Student: The target is a tail assembly chaperone from Caudoviricetes: MTNIFKLDDIRSAAERRFAPTKFELGDGTVVTLPSVLRLGEKAREKVFAAIDEITDIQDQDDKDDSEVAEAVVEVTGRILAEVADRPKKLLASLEHDDIEVQAHLYMTVLTRWTKEVQMGEAESSPS

The starting nanobody is: EVQVVESGGGLVQPGGSLRLSCAASGFTPNSGIVIVGWYRQAPGNQHERVAIIALLGRTHYPDSVKGRFTISRDNAKNTGYLQMNSLKSEDTAVYYCATSDSPDGVKNLKYWGQGTQVTVSS

The predicted pose of the binder on its target:
């Protein structure tokens, strides 16, 4: 058996991890978030701390769903404002009268932005 | 339909180690694990979360296992892992893996395995 790895697949995966994430808004405006790997150390630390805070907020069993959603919107909004090239445009386009829907929109954007950079991966054991 | 299967449980002496695996399958091509959690339940007790791994690989552990347990994942394989070191008799429980493909919350993970028994005994 041979272990053959295609260099083009490796190159494409690396390009995806460093590529920015772009969101087209309803008016055609494009908002860009740089890859987490392109952030400076202090900005990346703020993002990590905020994700930890979101996890703690979402882990609360005894909180009203509305209260959780409000807190998630506040913390997630802080991340998006830190990293987006047009944060006011982005946040305005994610507003929603239903706070739970707004929280879902914010978290969906955050998940899409971080999708290609998944840290804490298990050590691979190829043969 | 999404299925979660744990493996790696067994009998081990105090101070020993085990590595649990959590294989998730049945996601659509544009979906996959986003959050992975490990839970345990001993007889007569409520279940307890012992590890979670969230966005960007951020991990959280209760004090009872911090420093001894390590959660990790391989998103390409939709697989989570729990490395358990320095095991104690109080770690004896059925261990469950839970996961979600949704960002909406760690408290309501959608997909659960059937559990794997870990027994720590002299």
């Amino acid at each position: 058996m041979t272990n053959i790895f295609k260099l083009d697949d490796i190159r494409s995966a690396a390009e995806r991890r460093f590529a920015p994430t772009k969101f087209e808004l309803g008016d055609g405006t494009v908002v860009t978030l740089p890859s987490v790997l392109r952030l400076g150390e202090k900005a990346r630390e703020k993002v990590f701390a905020a994700i930890d805070e979101i996890t703690d907020i979402q882990d609360q069993d005894d909180k009203d769903d509305s209260e959780v959603a409000e807190a998630v919107v506040e913390v997630t909004g802080r991340i998006l404002a830190e990293v987006a090239d047009r944060p006011k445009k982005l946040l305005a386009s994610l507003e929603h009268d239903d706070i739970e829907v707004q929280a879902h929109l914010y978290m969906t954007v955050l998940t899409r932005w971080t999708k290609e950079v998944q840290m804490g991966e298990a050590e691979s054991s190829p043969s | 339909e999404v299925q979660v299967v744990e493996s790696g449980g067994g009998l081990v002496q105090p101070g020993g180690s085990l590595r649990l695996s959590c294989a998730a399958s049945g996601f659509t091509p544009n979906s996959g694990i986003v959050i992975v959690g490990w839970y345990r339940q001993a007889p007569g007790n409520q279940h307890e979360r012992v590890a979670i791994i969230a966005l960007l690989g951020r991990t959280h552990y209760p004090d009872s296992v911090k420093g001894r347990f390590t959660i990790s994942r391989d998103n390409a394989k939709n697989t989570g892992y729990l490395q358990m070191n320095s095991l104690k008799s109080e770690d004896t429980a059925v261990y469950y893996c839970a996961t979600s493909d949704s960002p909406d919350g760690v408290k309501n993970l959608k997909y659960w395995g059937q559990g794997t028994q870990v027994t720590v005994s002299s």

Tutor: All structures and outcomes here are computed, and none is confirmed by experiment.

Student: Numbering each chain sequentially, how would you tag the binder changes Leu56→Thr and Gly105→Thr: better, worse or tie?

Tutor: Far worse, by prediction. The binder's Leu56, in CDR2, nestles among the target's Val36, Phe48, Ile51, Thr114 and Val117, while Gly105, in CDR3, makes no stable contact. The variant cannot be placed reliably. Threonine is probably too small and polar for that greasy patch, though neither change is isolated.

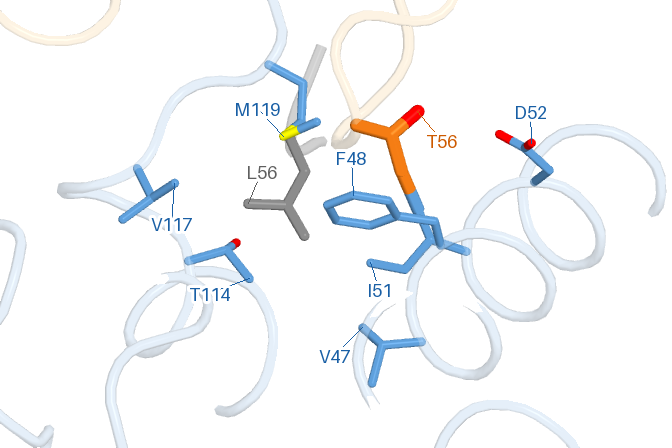
Leu56→Thr, with the old side chain gray, the new one orange, and target residues including Phe48, Ile51 and Val117 blue. Only one of the repeated predictions is pictured each time, with dashes for its possible hydrogen bonds; the discussion ignores those that don't recur across predictions.

Student: How do Val34→Tyr and Arg58→Tyr alter the interaction?

Tutor: The predicted interaction is greatly diminished, with no dependable pose. Val34, in CDR1, rests on target Thr111. Arg58, in CDR2, lies against target Phe48 and Ile51 and forms a salt bridge with Asp52. Crowding at the first position or lost charge at the second could be responsible.

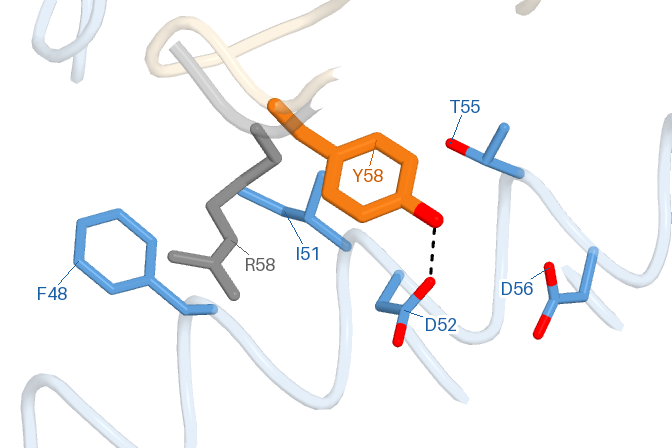
Arg58→Tyr beside target Phe48, Ile51 and Asp52.

Student: Would Leu55→Thr make a stronger or weaker candidate?

Tutor: Much weaker, the prediction suggests. Leu55, in CDR2, touches target Ile51, Leu110 and Thr111, and with threonine no convincing arrangement emerges. These helical residues seem to need leucine's longer hydrocarbon reach.

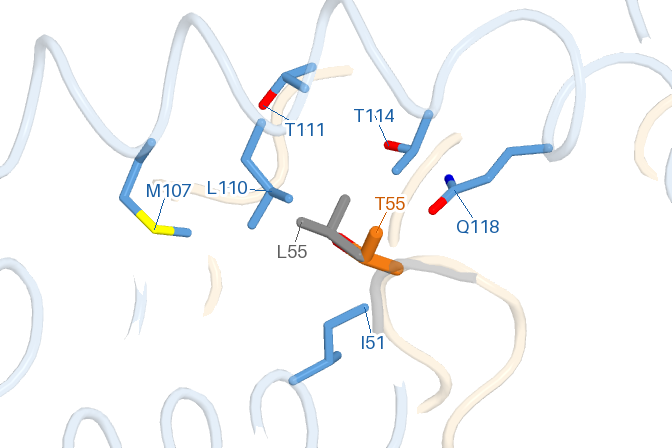
Leu55→Thr beside target Ile51, Leu110 and Thr111.

Student: Would the nanobody bind better or worse after Arg58→His?

Tutor: Far worse, as modelled, and its placement becomes uncertain. Histidine is shorter and mostly uncharged, so it probably cannot both cover target Phe48 and Ile51 and pair with Asp52 as arginine does.

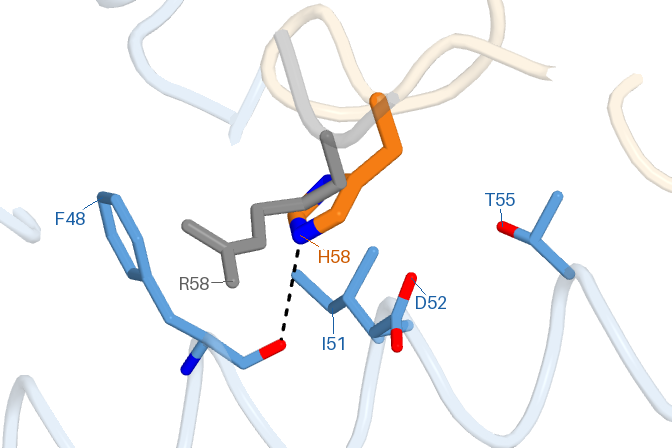
Arg58→His near target Phe48, Ile51 and Asp52.

Student: Is binding worse or better with Leu56→Gln and Gly105→Pro?

Tutor: Predicted binding is far worse, without a trustworthy pose. Glutamine brings a polar amide to the hydrophobic patch around target Phe48, while proline restricts a previously flexible point in CDR3. Either could hurt.

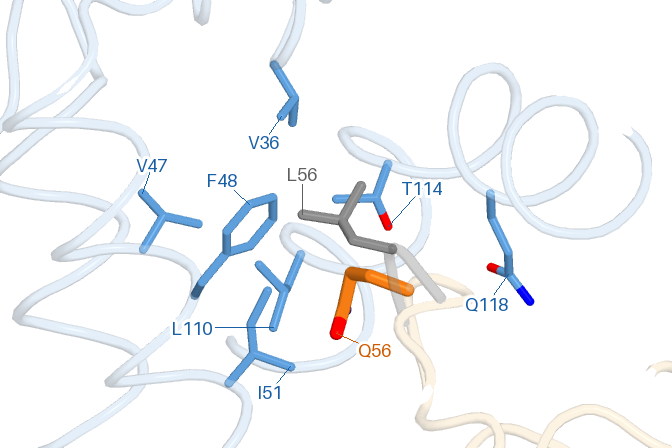
Leu56→Gln among target Val36, Phe48, Ile51 and Thr114.

Student: Better, worse or tie for His60→Asn?

Tutor: A computed tie, so the starting sequence remains the working design. His60, in CDR2, leans on target Asp52 and Thr55, whereas asparagine only grazes Asp56. The binder's Pro103 also loses its backbone hydrogen bond to target Gln58. Histidine's packing appears dispensable here.

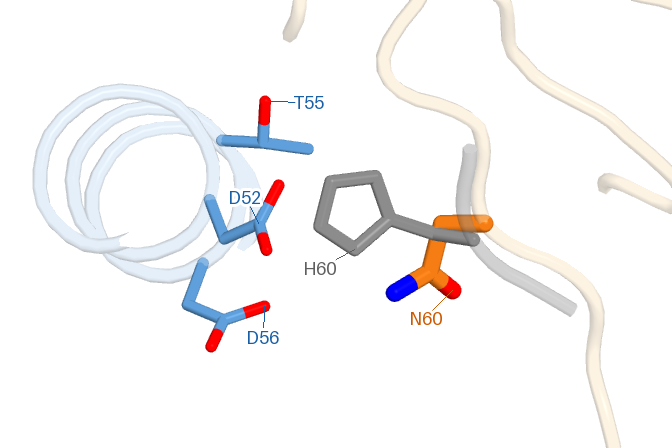
His60→Asn near target Asp52, Thr55 and Asp56.

Student: What do Arg58→Tyr and Pro103→Phe do to the interaction?

Tutor: They sharply diminish it in the prediction. The tyrosine touches target Ile51 and Asp52, but arginine's salt bridge and Phe48 contact are gone. In CDR3, proline's contacts with target Gln58 and Met107 vanish, and phenylalanine finds no lasting partner. The binder's His60 and Asp104 also stop packing against target Asp52 and His104, respectively.

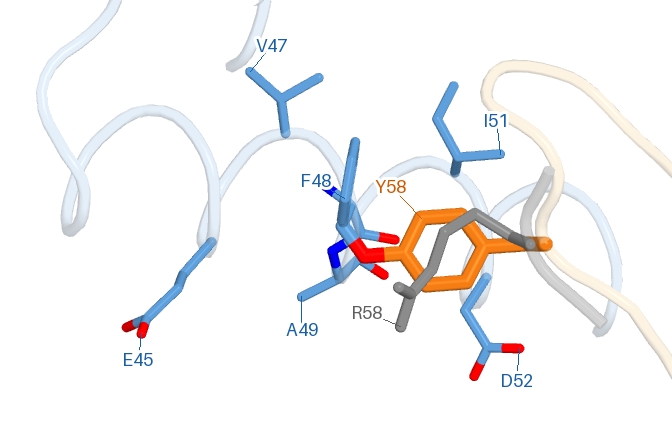
Arg58→Tyr with target Val47, Phe48, Ile51 and Asp52.

Student: Is Pro103→Phe alone a stronger or weaker candidate?

Tutor: Stronger, by prediction, and it becomes the working design. Phenylalanine keeps proline's backbone bond to target Gln58 and its Met107 contact, and also reaches Ile51, Ile54 and Leu110. The ring plausibly fills hydrophobic space that proline leaves empty.

The pose shifts: binder Gly105 and Val106 gain backbone hydrogen bonds to target Gln58, while binder Gly57 loses its bond to target Met119, and framework Arg73 its bonds to target Gln118 and Ala122. This result also implicates Arg58→Tyr in the previous design's decline.

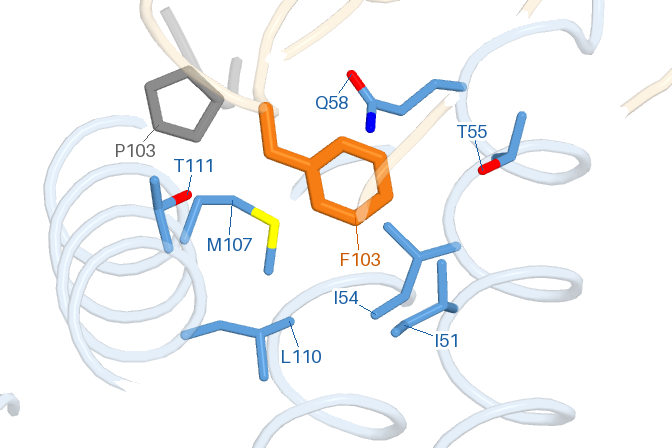
Pro103→Phe among target Ile51, Ile54, Met107 and Leu110.

Student: Would it bind better or worse after Gly57→His?

Tutor: Neither; predicted binding is similar, so glycine stays. This CDR2 position goes from brushing target Glu121 and Ser124 to resting against Met119 and Glu121, but binder Leu56 loses a backbone hydrogen bond to target Gln118. The gain and loss may cancel.

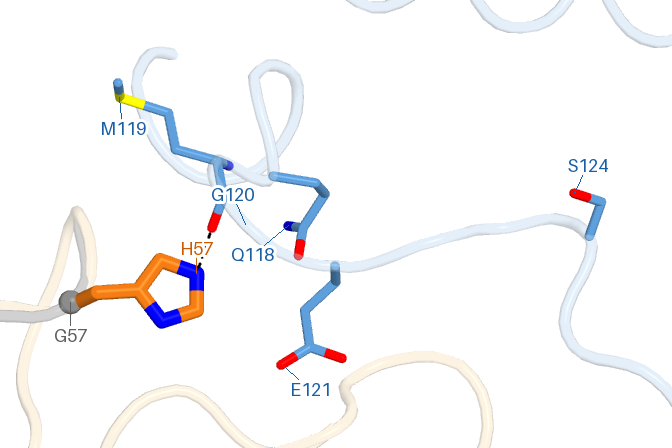
Gly57→His beside target Gln118, Met119 and Glu121.

Student: Is binding worse or better with Leu56→Asp and Val106→Ile?

Tutor: It is expected to be far worse, and no reliable pose appears. Val106, in CDR3, touches and hydrogen-bonds to target Gln58, and isoleucine is a modest substitution. The likelier cause is aspartate, whose charge would be costly to bury beside target Phe48 and Ile51.

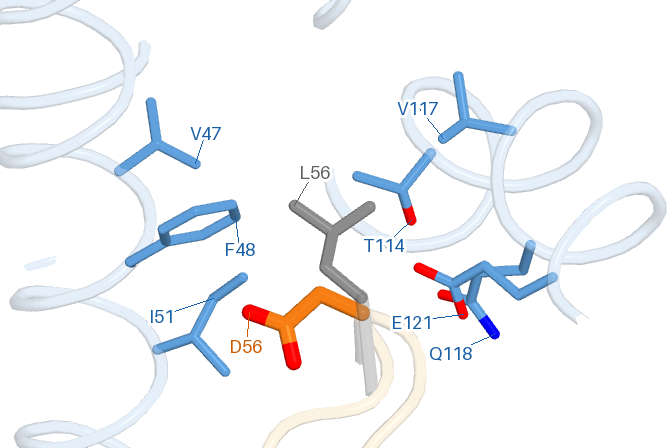
Leu56→Asp, laid onto the working design's pose, near target Phe48, Ile51 and Val117.

Student: Which tag fits Ile35→Val with Ser100→Asp: better, worse or tie?

Tutor: Better, as computed, and both join the working design. Neither position, in CDR1 and CDR3 respectively, holds a steady contact before or after. Elsewhere, binder Arg73 and Asn75 gain hydrogen bonds to target Gln118, and binder Asp104 gains one to target Gln58. Binder Leu56 and Gly105 lose their backbone bonds, and Phe103 leaves target Leu110. These exchanges don't clearly explain the improvement.

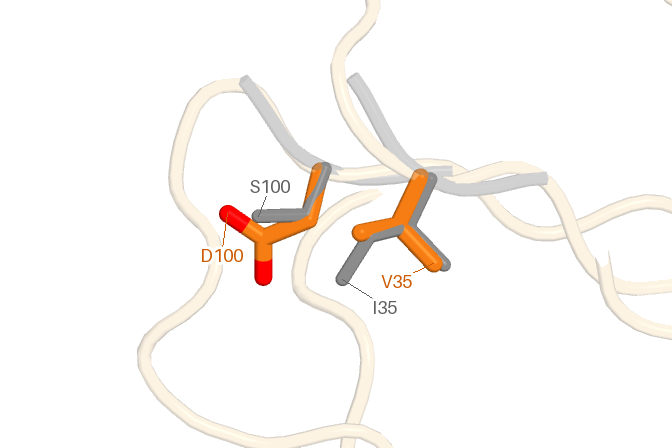
Ile35→Val and Ser100→Asp, with no target residue close enough to draw.

Student: How do Ser31→Gly and Arg58→Tyr alter the interaction?

Tutor: The modelled interaction is greatly diminished. Position 31, in CDR1, has no stable contact either way. Tyrosine touches target Ile51 and hydrogen-bonds to Asp52, but that neutral bond seems a poor substitute for arginine's salt bridge and its contact with target Phe48.

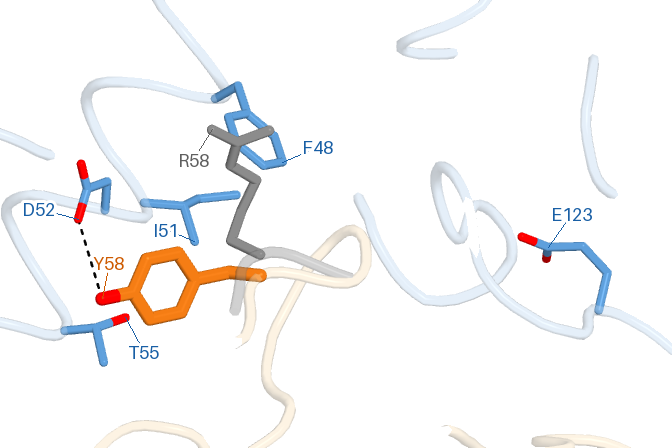
Arg58→Tyr near target Phe48, Ile51, Asp52 and Thr55.

Student: Would Phe103→Pro with Gly105→Lys be a stronger or weaker candidate?

Tutor: Much weaker, according to the prediction. Proline keeps the backbone bond to target Gln58 and touches His104 and Met107, but gives up target Ile51 and Ile54. Lysine, like glycine, merely skims target Gln58, and binder Arg73 loses its bond to target Gln118. Removing the ring probably matters, though lysine may contribute.

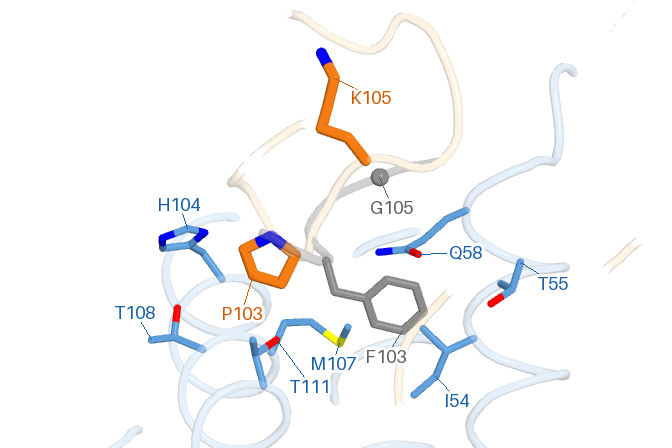
Phe103→Pro and Gly105→Lys near target Ile54, Gln58, His104 and Met107.

Student: Would it bind better or worse after Val34→Leu and Arg58→His?

Tutor: Far worse, the prediction says, with no settled placement. Histidine again removes the arginine that pairs with target Asp52, a change already damaging alone. Whether leucine fits against target Thr111 remains open.

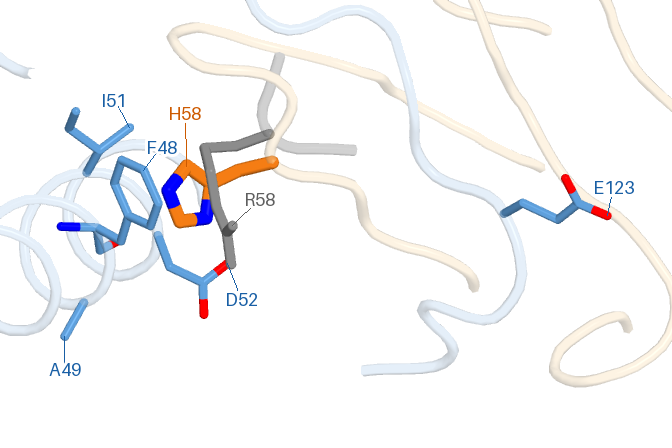
Arg58→His beside target Phe48, Ala49, Ile51 and Asp52.

Student: Is binding worse or better with Ala54→Ile and Gly105→Asn?

Tutor: Predicted binding is better, and both changes are kept. In CDR2, alanine scarcely reaches target Ile51 and Thr55, whereas isoleucine sits against both. Asparagine, like glycine, only brushes target Gln58. Binder His60 gains a hydrogen bond to target Asp52, and binder Phe103 regains target Leu110. Binder Val106 trades contact with target Asp59 for a backbone bond to Gln58, while binder Arg73 loses its bond to target Gln118. Isoleucine's fuller packing is a plausible cause, but it isn't isolated.

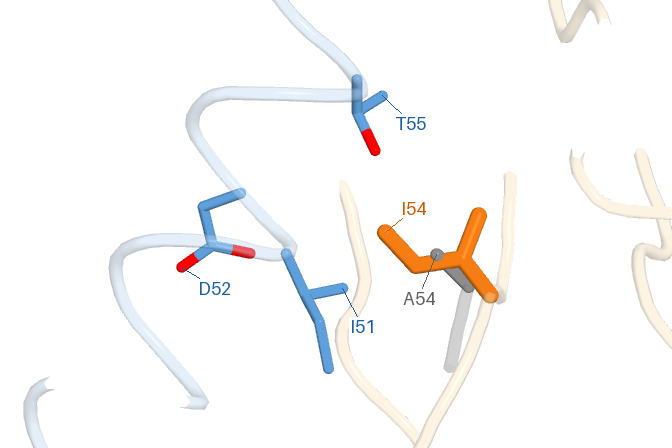
Ala54→Ile beside target Ile51, Asp52 and Thr55.

Student: Which design ranks best overall?

Tutor: The one carrying Ile35→Val, Ala54→Ile, Ser100→Asp, Pro103→Phe and Gly105→Asn, which ranks far above the start and has a confidently predicted interface: EVQVVESGGGLVQPGGSLRLSCAASGFTPNSGIVVVGWYRQAPGNQHERVAIIILLGRTHYPDSVKGRFTISRDNAKNTGYLQMNSLKSEDTAVYYCATDDSFDNVKNLKYWGQGTQVTVSS

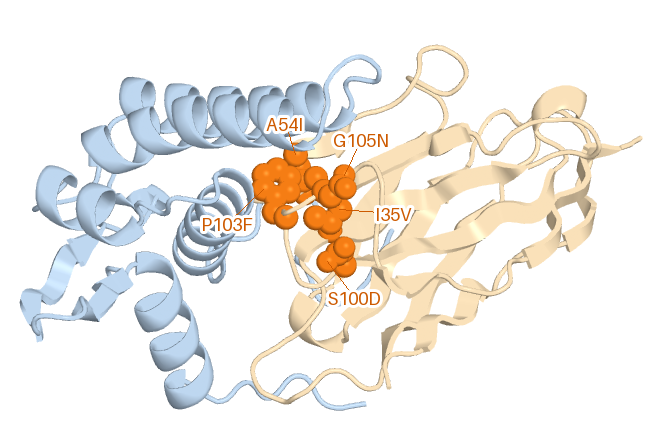
The final complex, with the target pale blue, the binder pale orange, and side chains that differ from the start as orange spheres.

Student: What does this target want from a binder?

Tutor: The predictions favor hydrophobic coverage of the target's helices around Ile51: leucines at binder positions 55 and 56, phenylalanine at 103 and possibly isoleucine at 54. They favor arginine at binder position 58, combining a long packing surface with a charge for target Asp52. Around this core, the CDR3 backbone hydrogen-bonds to target Gln58, and framework Arg49 pairs with target Asp59. Binder positions 57 and 60 look more tolerant.

They disfavor histidine or tyrosine at binder position 58, threonine at 55, a return to proline at 103 and, judging only from paired changes, polar or charged side chains at 56.